Designing a minibinder against TsaE

The target is the tRNA threonylcarbamoyladenosine biosynthesis protein TsaE from Bacteroidota: MEWICTDLSQLDSISAEIIKLSKSKKIAFHASMGAGKTTLIKSICKELKVIDVVKSPTFSIVNEYISEINGKIYHFDFYRLEDKSEAYDIGVESYFDSSAYSFVEWPSLIGDLLPSDFAHIYIDVEKEKRIIKLVFND

The starting binder has 94 residues: GNRERIRELARELERLREEFKRAAEEYERTASRIRDPEKRRKLLQRAKFLKEDAEIIKKQLEEVDPDSSWAVEELEANVEFFERYLERLRRKLR

Predicted starting complex, target first:
């Protein structure tokens, strides 16, 4: 499943389709720095009626949001994770085992701590457009 | 219309690039006083990451396309991200 995003205004409809088509509430985001991972997560959270300000986590590796229609949502950012024990220490397994949405930026940095049943979003930058791809592991 | 905003954001990124380089030097100086090999290794790893991030910022500044409809959004996202990450690392140093 693939979308071509040439303008930021298209993110709302793309986000609505991601929510509809994703087989999992656990979504890992794969993209380079500045490609729009956090921007897309903000748009998805808007579609889920999140009432909090959505931004990259700064101190705790994880932010918790309240969605008016889905309860709690967890947003992780593992950029420059020093040791997998940091992820263990915040209890990522419990978050991923919950029924809540989990959005994970920089998922490769936690390796096999990421369950195999996550949905995966890839964002590729091609000049002024973004190619957004939703992929599932079977 | 957004060229002045792009120039403002580029100045912010250049300031952040210099702050990352200074923070890396702080981590290196601190590591030189630490005898515990594991503590010293962690501090040097943070310094290495901060230097790499300074080079990432430099590359982003070189690759800005002022005619791209995404330019302001990309630059704002980059400033926000690196400001938060630097703040996180400065708290760990204290």
């Amino acid at each position: 499943m693939e979308w071509i995003c040439t303008d930021l205004s298209q993110l709302d409809s793309i986000s609505a389709e991601i929510i509809k088509l994703s087989k999992s509430k656990k979504i890992a985001f794969h993209a380079s720095m500045g490609a729009g991972k956090t921007t897309l997560i903000k748009s998805i959270c808007k579609e889920l009626k999140v009432i909090d300000v959505v931004k990259s986590p700064t101190f705790s590796i994880v932010n918790e949001y309240i969605s008016e229609i889905n309860g709690k949502i967890y947003h992780f950012d593992f950029y420059r994770l020093e040791d997998k024990s940091e992820a263990y220490d915040i209890g990522v397994e419990s978050y991923f085992d919950s029924s809540a949405y989990s959005f994970v930026e920089w998922p490769s940095l936690i390796g096999d701590l990421l369950p195999s049943d996550f949905a995966h979003i890839y964002i590729d930058v091609e000049k002024e457009k973004r190619i957004i791809k939703l992929v599932f592991n079977d | 219309g957004n060229r002045e905003r792009i120039r403002e954001l580029a100045r912010e990124l250049e300031r952040l690039r210099e702050e990352f380089k200074r923070a890396a030097e702080e981590y290196e100086r601190t590591a030189s006083r630490i005898r515990d090999p594991e503590k010293r290794r962690k501090l040097l790893q943070r310094a290495k990451f901060l230097k790499e991030d300074a080079e990432i910022i430099k590359k982003q500044l070189e690759e800005v396309d002022p005619d791209s409809s995404w330019a302001v959004e990309e630059l704002e996202a980059n400033v926000e991200f690196f400001e938060r990450y630097l703040e996180r690392l400065r708290r760990k140093l204290r």

The binder's second helix faces target Y79, R80 and E82. Its third runs from a patch formed by target C5, L8 and R130, past the M33–T39 segment, to F59. All structures and binding effects here are computed predictions, not experimental findings.

1. Binder F49 rests against target R80. Does F49W improve predicted binding? Yes, and it becomes the running best. Tryptophan keeps R80 and also reaches target E82, although binder R46 stops packing there. The larger ring probably covers more of this loop.

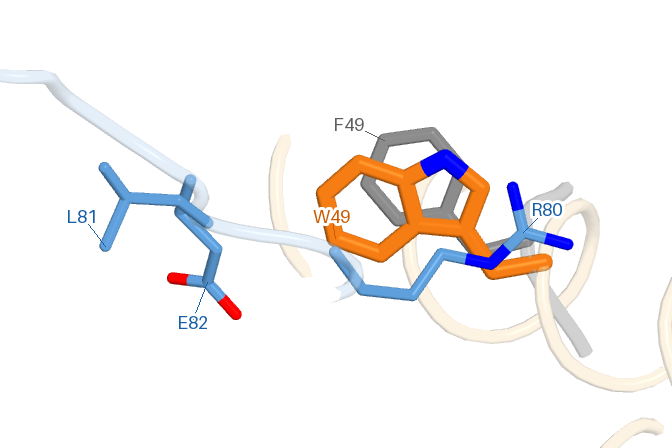
F49W near target R80, L81 and E82, with the old side chain gray, the new one orange and target residues blue. The close-ups each come from a single predicted structure, whose polar contacts are dashed; the text goes by what most predictions agree on, which may be fewer bonds.

2. Binder R84 lies against target T58 and K55, a like charge. Is the R84W mutant predicted to bind worse than the running best? Yes, so it is dropped. Tryptophan touches target S56 and T58, while binder R88 trades target F59 for a salt bridge to E86. A rigid ring may suit this polar spot poorly, despite removing the repulsion.

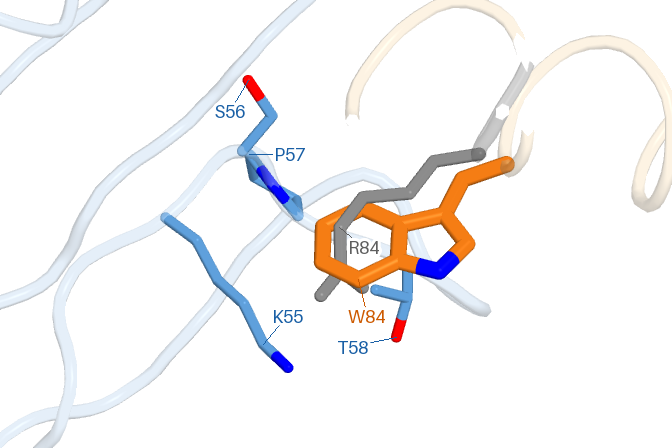
R84W beside target K55, S56, P57 and T58.

3. Binder N78 only grazes target M33 and G34. Is N78Y neutral for predicted binding? No, it is detrimental. Tyrosine packs against both and hydrogen-bonds to the M33 backbone, while binder W70 shifts from target L11 toward D7 and E128. These mostly added contacts do not explain the loss.

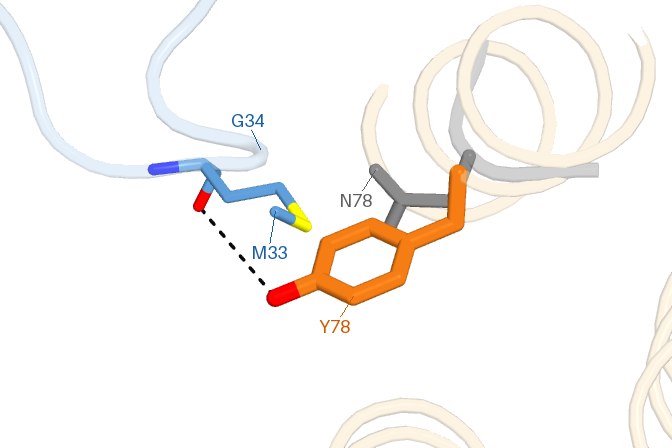
N78Y beside target M33 and G34.

4. Binder E73 touches target L8 and T39, hydrogen-bonding to the latter. Does E73V improve modelled binding? Yes, and the swap is kept. Valine touches both without the hydrogen bond. Nearby, binder W70 gains target T39 and binder S69 bonds to the L8 backbone. A compact nonpolar group likely suits the leucine better than a charge does.

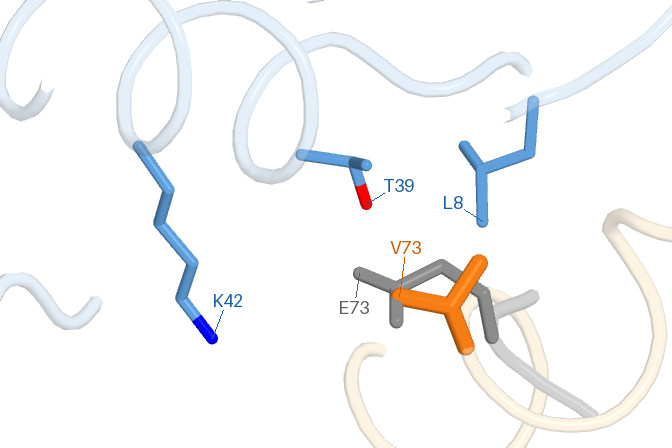
E73V with target L8, T39 and K42.

5. Binder W70 contacts target C5, L8, L11, T39 and R130, binder E87 touches target F59, and binder R90 has no steady partner. Is the W70E, E87D, R90I mutant computed to bind worse than the running best? Yes, far worse, with no reliable placement on the target. Replacing a well-packed ring with a charge is a plausible cause, but the swaps cannot be separated.

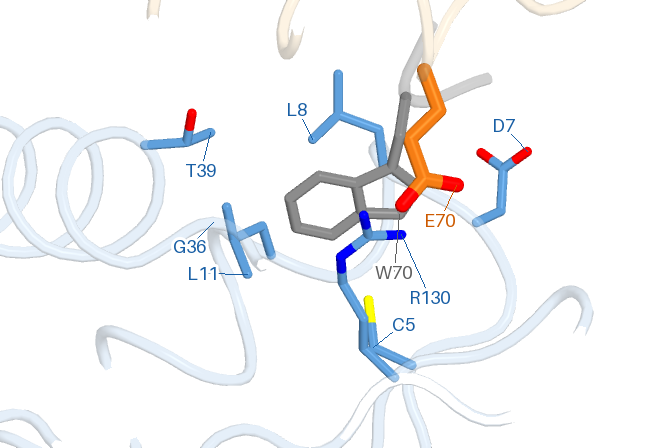
W70E laid onto the earlier design's pose, near target C5, L8, L11, T39 and R130.

6. Binder D53 packs against and hydrogen-bonds to target Y79, and forms a salt bridge with R80. Is D53E a neutral change in the prediction? No, it is strongly detrimental. Glutamate keeps all these interactions, but binder I56 loses target M33 and binder E87 loses F59. The extra carbon may nudge the binder out of place.

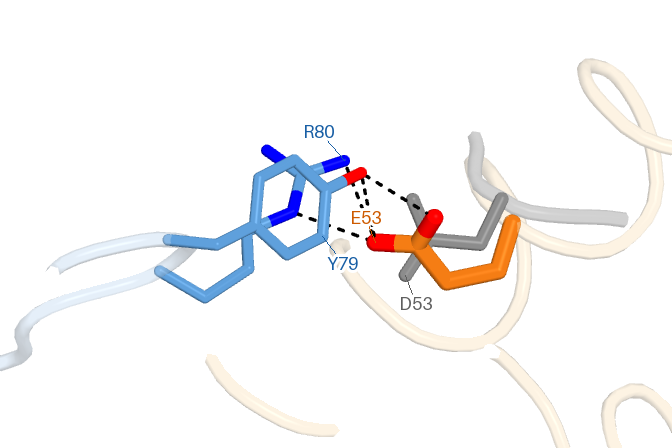
D53E beside target Y79 and R80.

7. Binder W70 sits in the patch around target L8, binder A77 just brushes target T39, and binder F81 lies on target M33 and Y79. Do W70F, A77E and F81Q together improve predicted binding? Yes, and all three carry forward. F70 fits against target C5, T6, L8, E128, K129 and R130. E77 hydrogen-bonds to the target backbone from G36 through T39 and to the T39 side chain. This glycine-rich stretch resembles a phosphate-binding loop, whose amides should welcome a carboxylate. Q81 retains the old packing and adds hydrogen bonds to target D77 and W106. No swap can claim the gain alone.

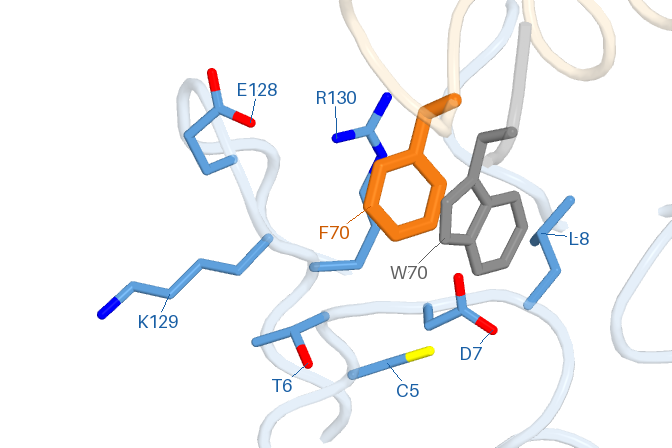
W70F among target C5, T6, L8, E128, K129 and R130.

8. Binder D53 still engages target Y79 and R80. Is the D53N mutant expected to bind worse than the running best? Yes, far worse. Asparagine hydrogen-bonds to both but loses the salt bridge and the Y79 packing, and binder E77 loses its bonds to target K37 and T38. With the glutamate result, this suggests that both charge and length matter.

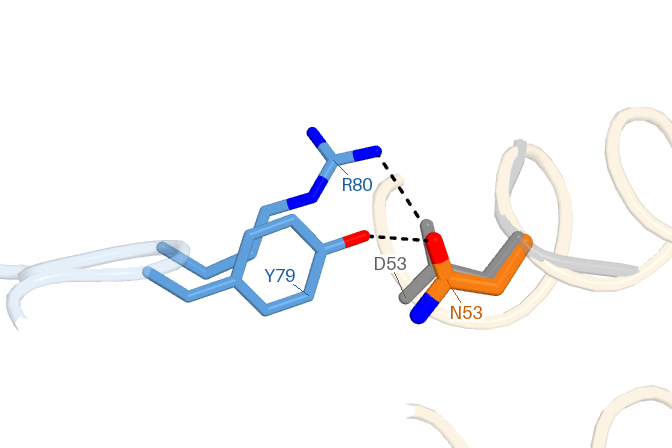
D53N beside target Y79 and R80.

9. D53H replaces the same binder aspartate at target Y79 and R80. Is it neutral for modelled binding? No, it is highly detrimental. Histidine bonds to Y79 and touches R80 without a salt bridge, while binder W49 loses R80. Being larger and lacking negative charge, it probably fails on both counts.

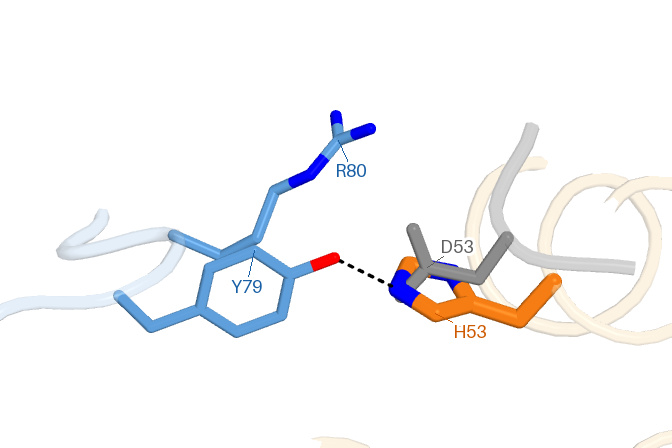
D53H beside target Y79 and R80.

10. Binder N2, in the first helix, has no lasting target contact. Does N2R improve predicted binding? No, it is roughly neutral and is not kept. Arginine finds no partner either, as seems reasonable so far from the interface, though binder F70 loses target C5.

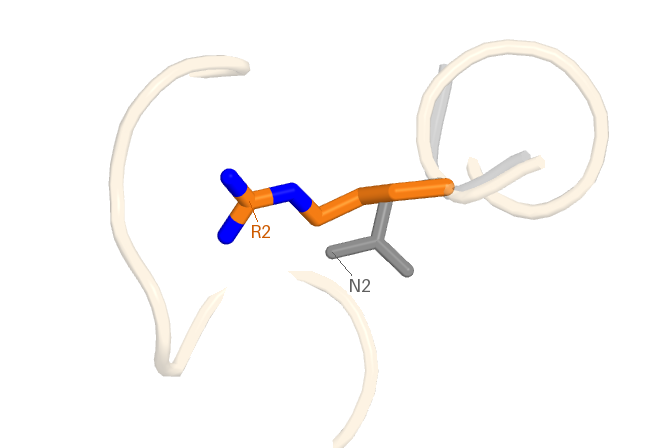
N2R, with no target residue close enough to draw.

11. Binder R46 packs against target E82 and forms a salt bridge with it. Is the R46K mutant predicted to bind worse than the running best? Yes. Lysine preserves both interactions, though binder K92 stops packing on E82. Arginine's broader charged group may hold the glutamate better, but the contacts say little.

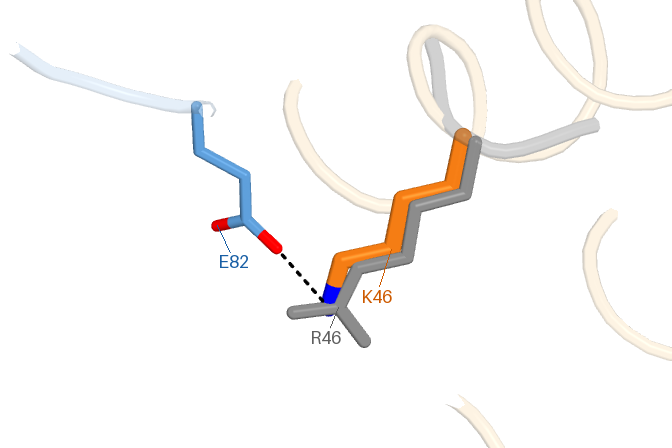
R46K beside target E82.

12. Binder S69, in a loop, lightly touches target T6. Is S69Q neutral as far as computed binding goes? Yes, and the running best stands. Glutamine bonds to the T6 backbone and binder R84 gains packing on target D77, while binder F70 loses C5. A hydrogen bond at the rim may gain little over one to water.

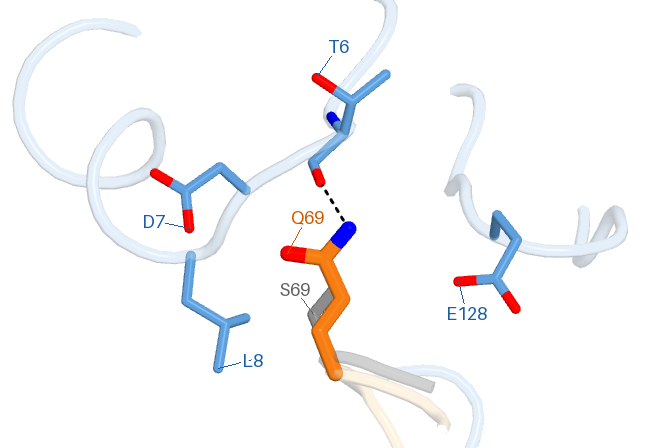
S69Q near target T6, D7, L8 and E128.

13. Binder Q81 packs on target M33 and Y79 and hydrogen-bonds to target D77 and W106. Does Q81S improve predicted binding? No, it makes it worse. Serine keeps only M33, apparently too short to reach the other partners.

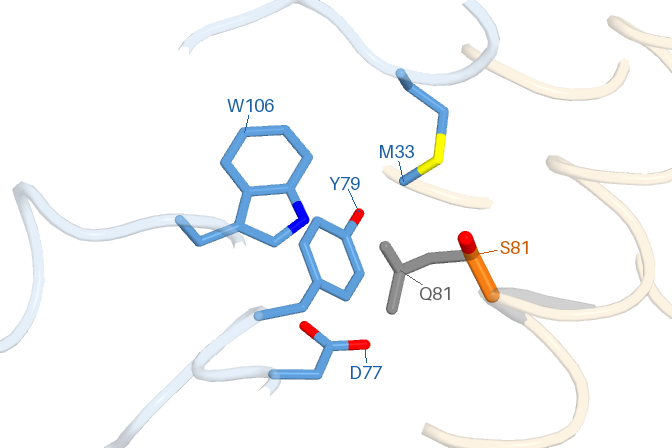
Q81S with target M33, D77, Y79 and W106.

14. Binder E77 grips the target's G36–T39 backbone, binder Q81 bonds to target D77 and W106, and binder R91 rests on target F59. Is the E77K, Q81L, R91L mutant modelled as worse than the running best? Yes, far worse. The binder shifts: K77 pairs with target D52, L81 meets target S60, and L91 has no steady contact. Losing both hydrogen-bond networks may unseat it, though individual effects are unresolved.

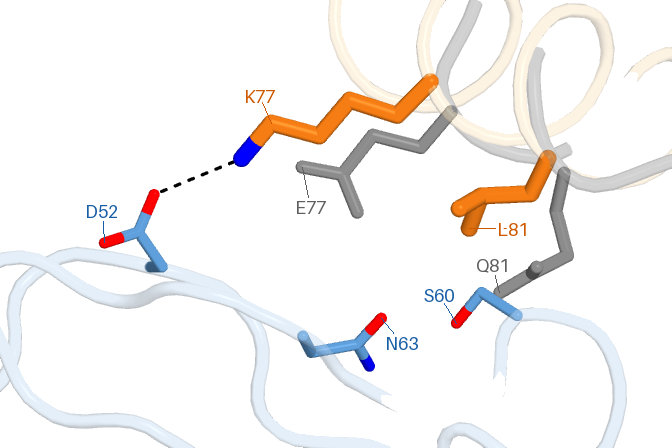
E77K and Q81L near target D52, S60 and N63, with the old binder laid onto the new pose.

15. Binder F70 occupies the patch around target L8, binder E77 holds the G36–T39 backbone, and binder R88 touches target I61 and bonds to the backbone of target D77 and Y79. Is combining F70E, E77D and R88M neutral in the prediction? No, it is severely detrimental, leaving no dependable pose. Both mutants with glutamate at binder position 70 end this way, which is suggestive, but each carries other swaps.

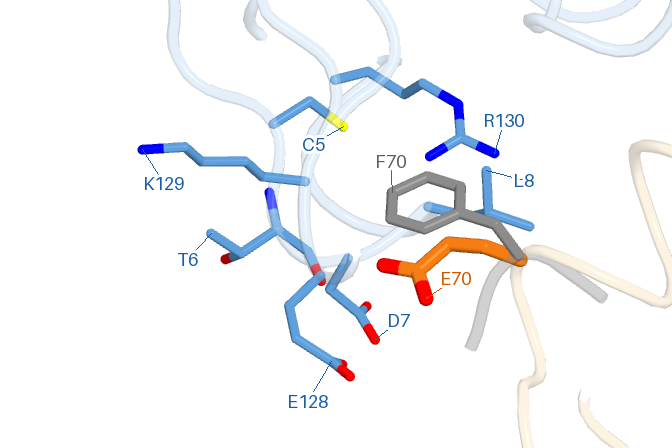
F70E laid onto the earlier design's pose, near target C5, L8, E128 and R130.

16. E77I alone replaces the binder glutamate bonded to target G36–T39. Does it improve predicted binding? No, it weakens it. Isoleucine packs against target T38, T39 and K42 but cannot accept hydrogen bonds, and binder F70 loses target T6 and K129. Nonpolar packing seems a poor substitute for satisfying those amides.

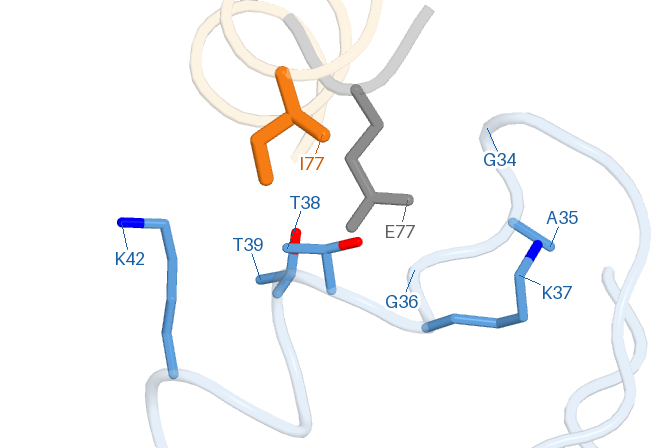
E77I beside target G34–T39 and K42.

The best design overall comes from mutant 7. It carries F49W, W70F, E73V, A77E and F81Q, and is predicted to bind far better than the start, with a confidently modelled interface.

Its sequence is: GNRERIRELARELERLREEFKRAAEEYERTASRIRDPEKRRKLLQRAKWLKEDAEIIKKQLEEVDPDSSFAVVELEENVEQFERYLERLRRKLR

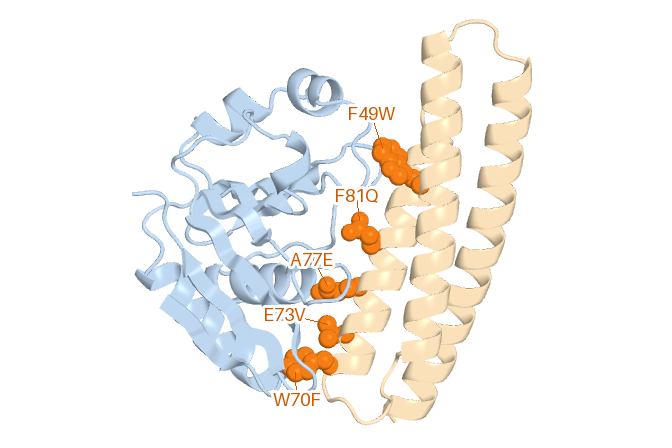
The final complex, with the target pale blue, the binder pale orange and side chains that differ from the start as orange spheres.

Against this target, the predictions favor a short acid at binder position 53, facing target Y79 and R80, with tryptophan at 49 and arginine at 46 toward target E82. Along the binder's third helix, they favor glutamate at 77 for the target's G36–T39 backbone, and glutamine over serine at 81 to reach target D77 and W106. Near target L8 they favor valine at binder 73 and, less certainly, an aromatic ring at 70.

They disfavor lengthening or neutralizing binder D53, removing the E77 carboxylate, and placing the large rings tried at binder 78 and 84. Glutamate at binder 70 looks risky, though it is never tested alone, and the swaps at binder 2 and 69 offer no predicted gain.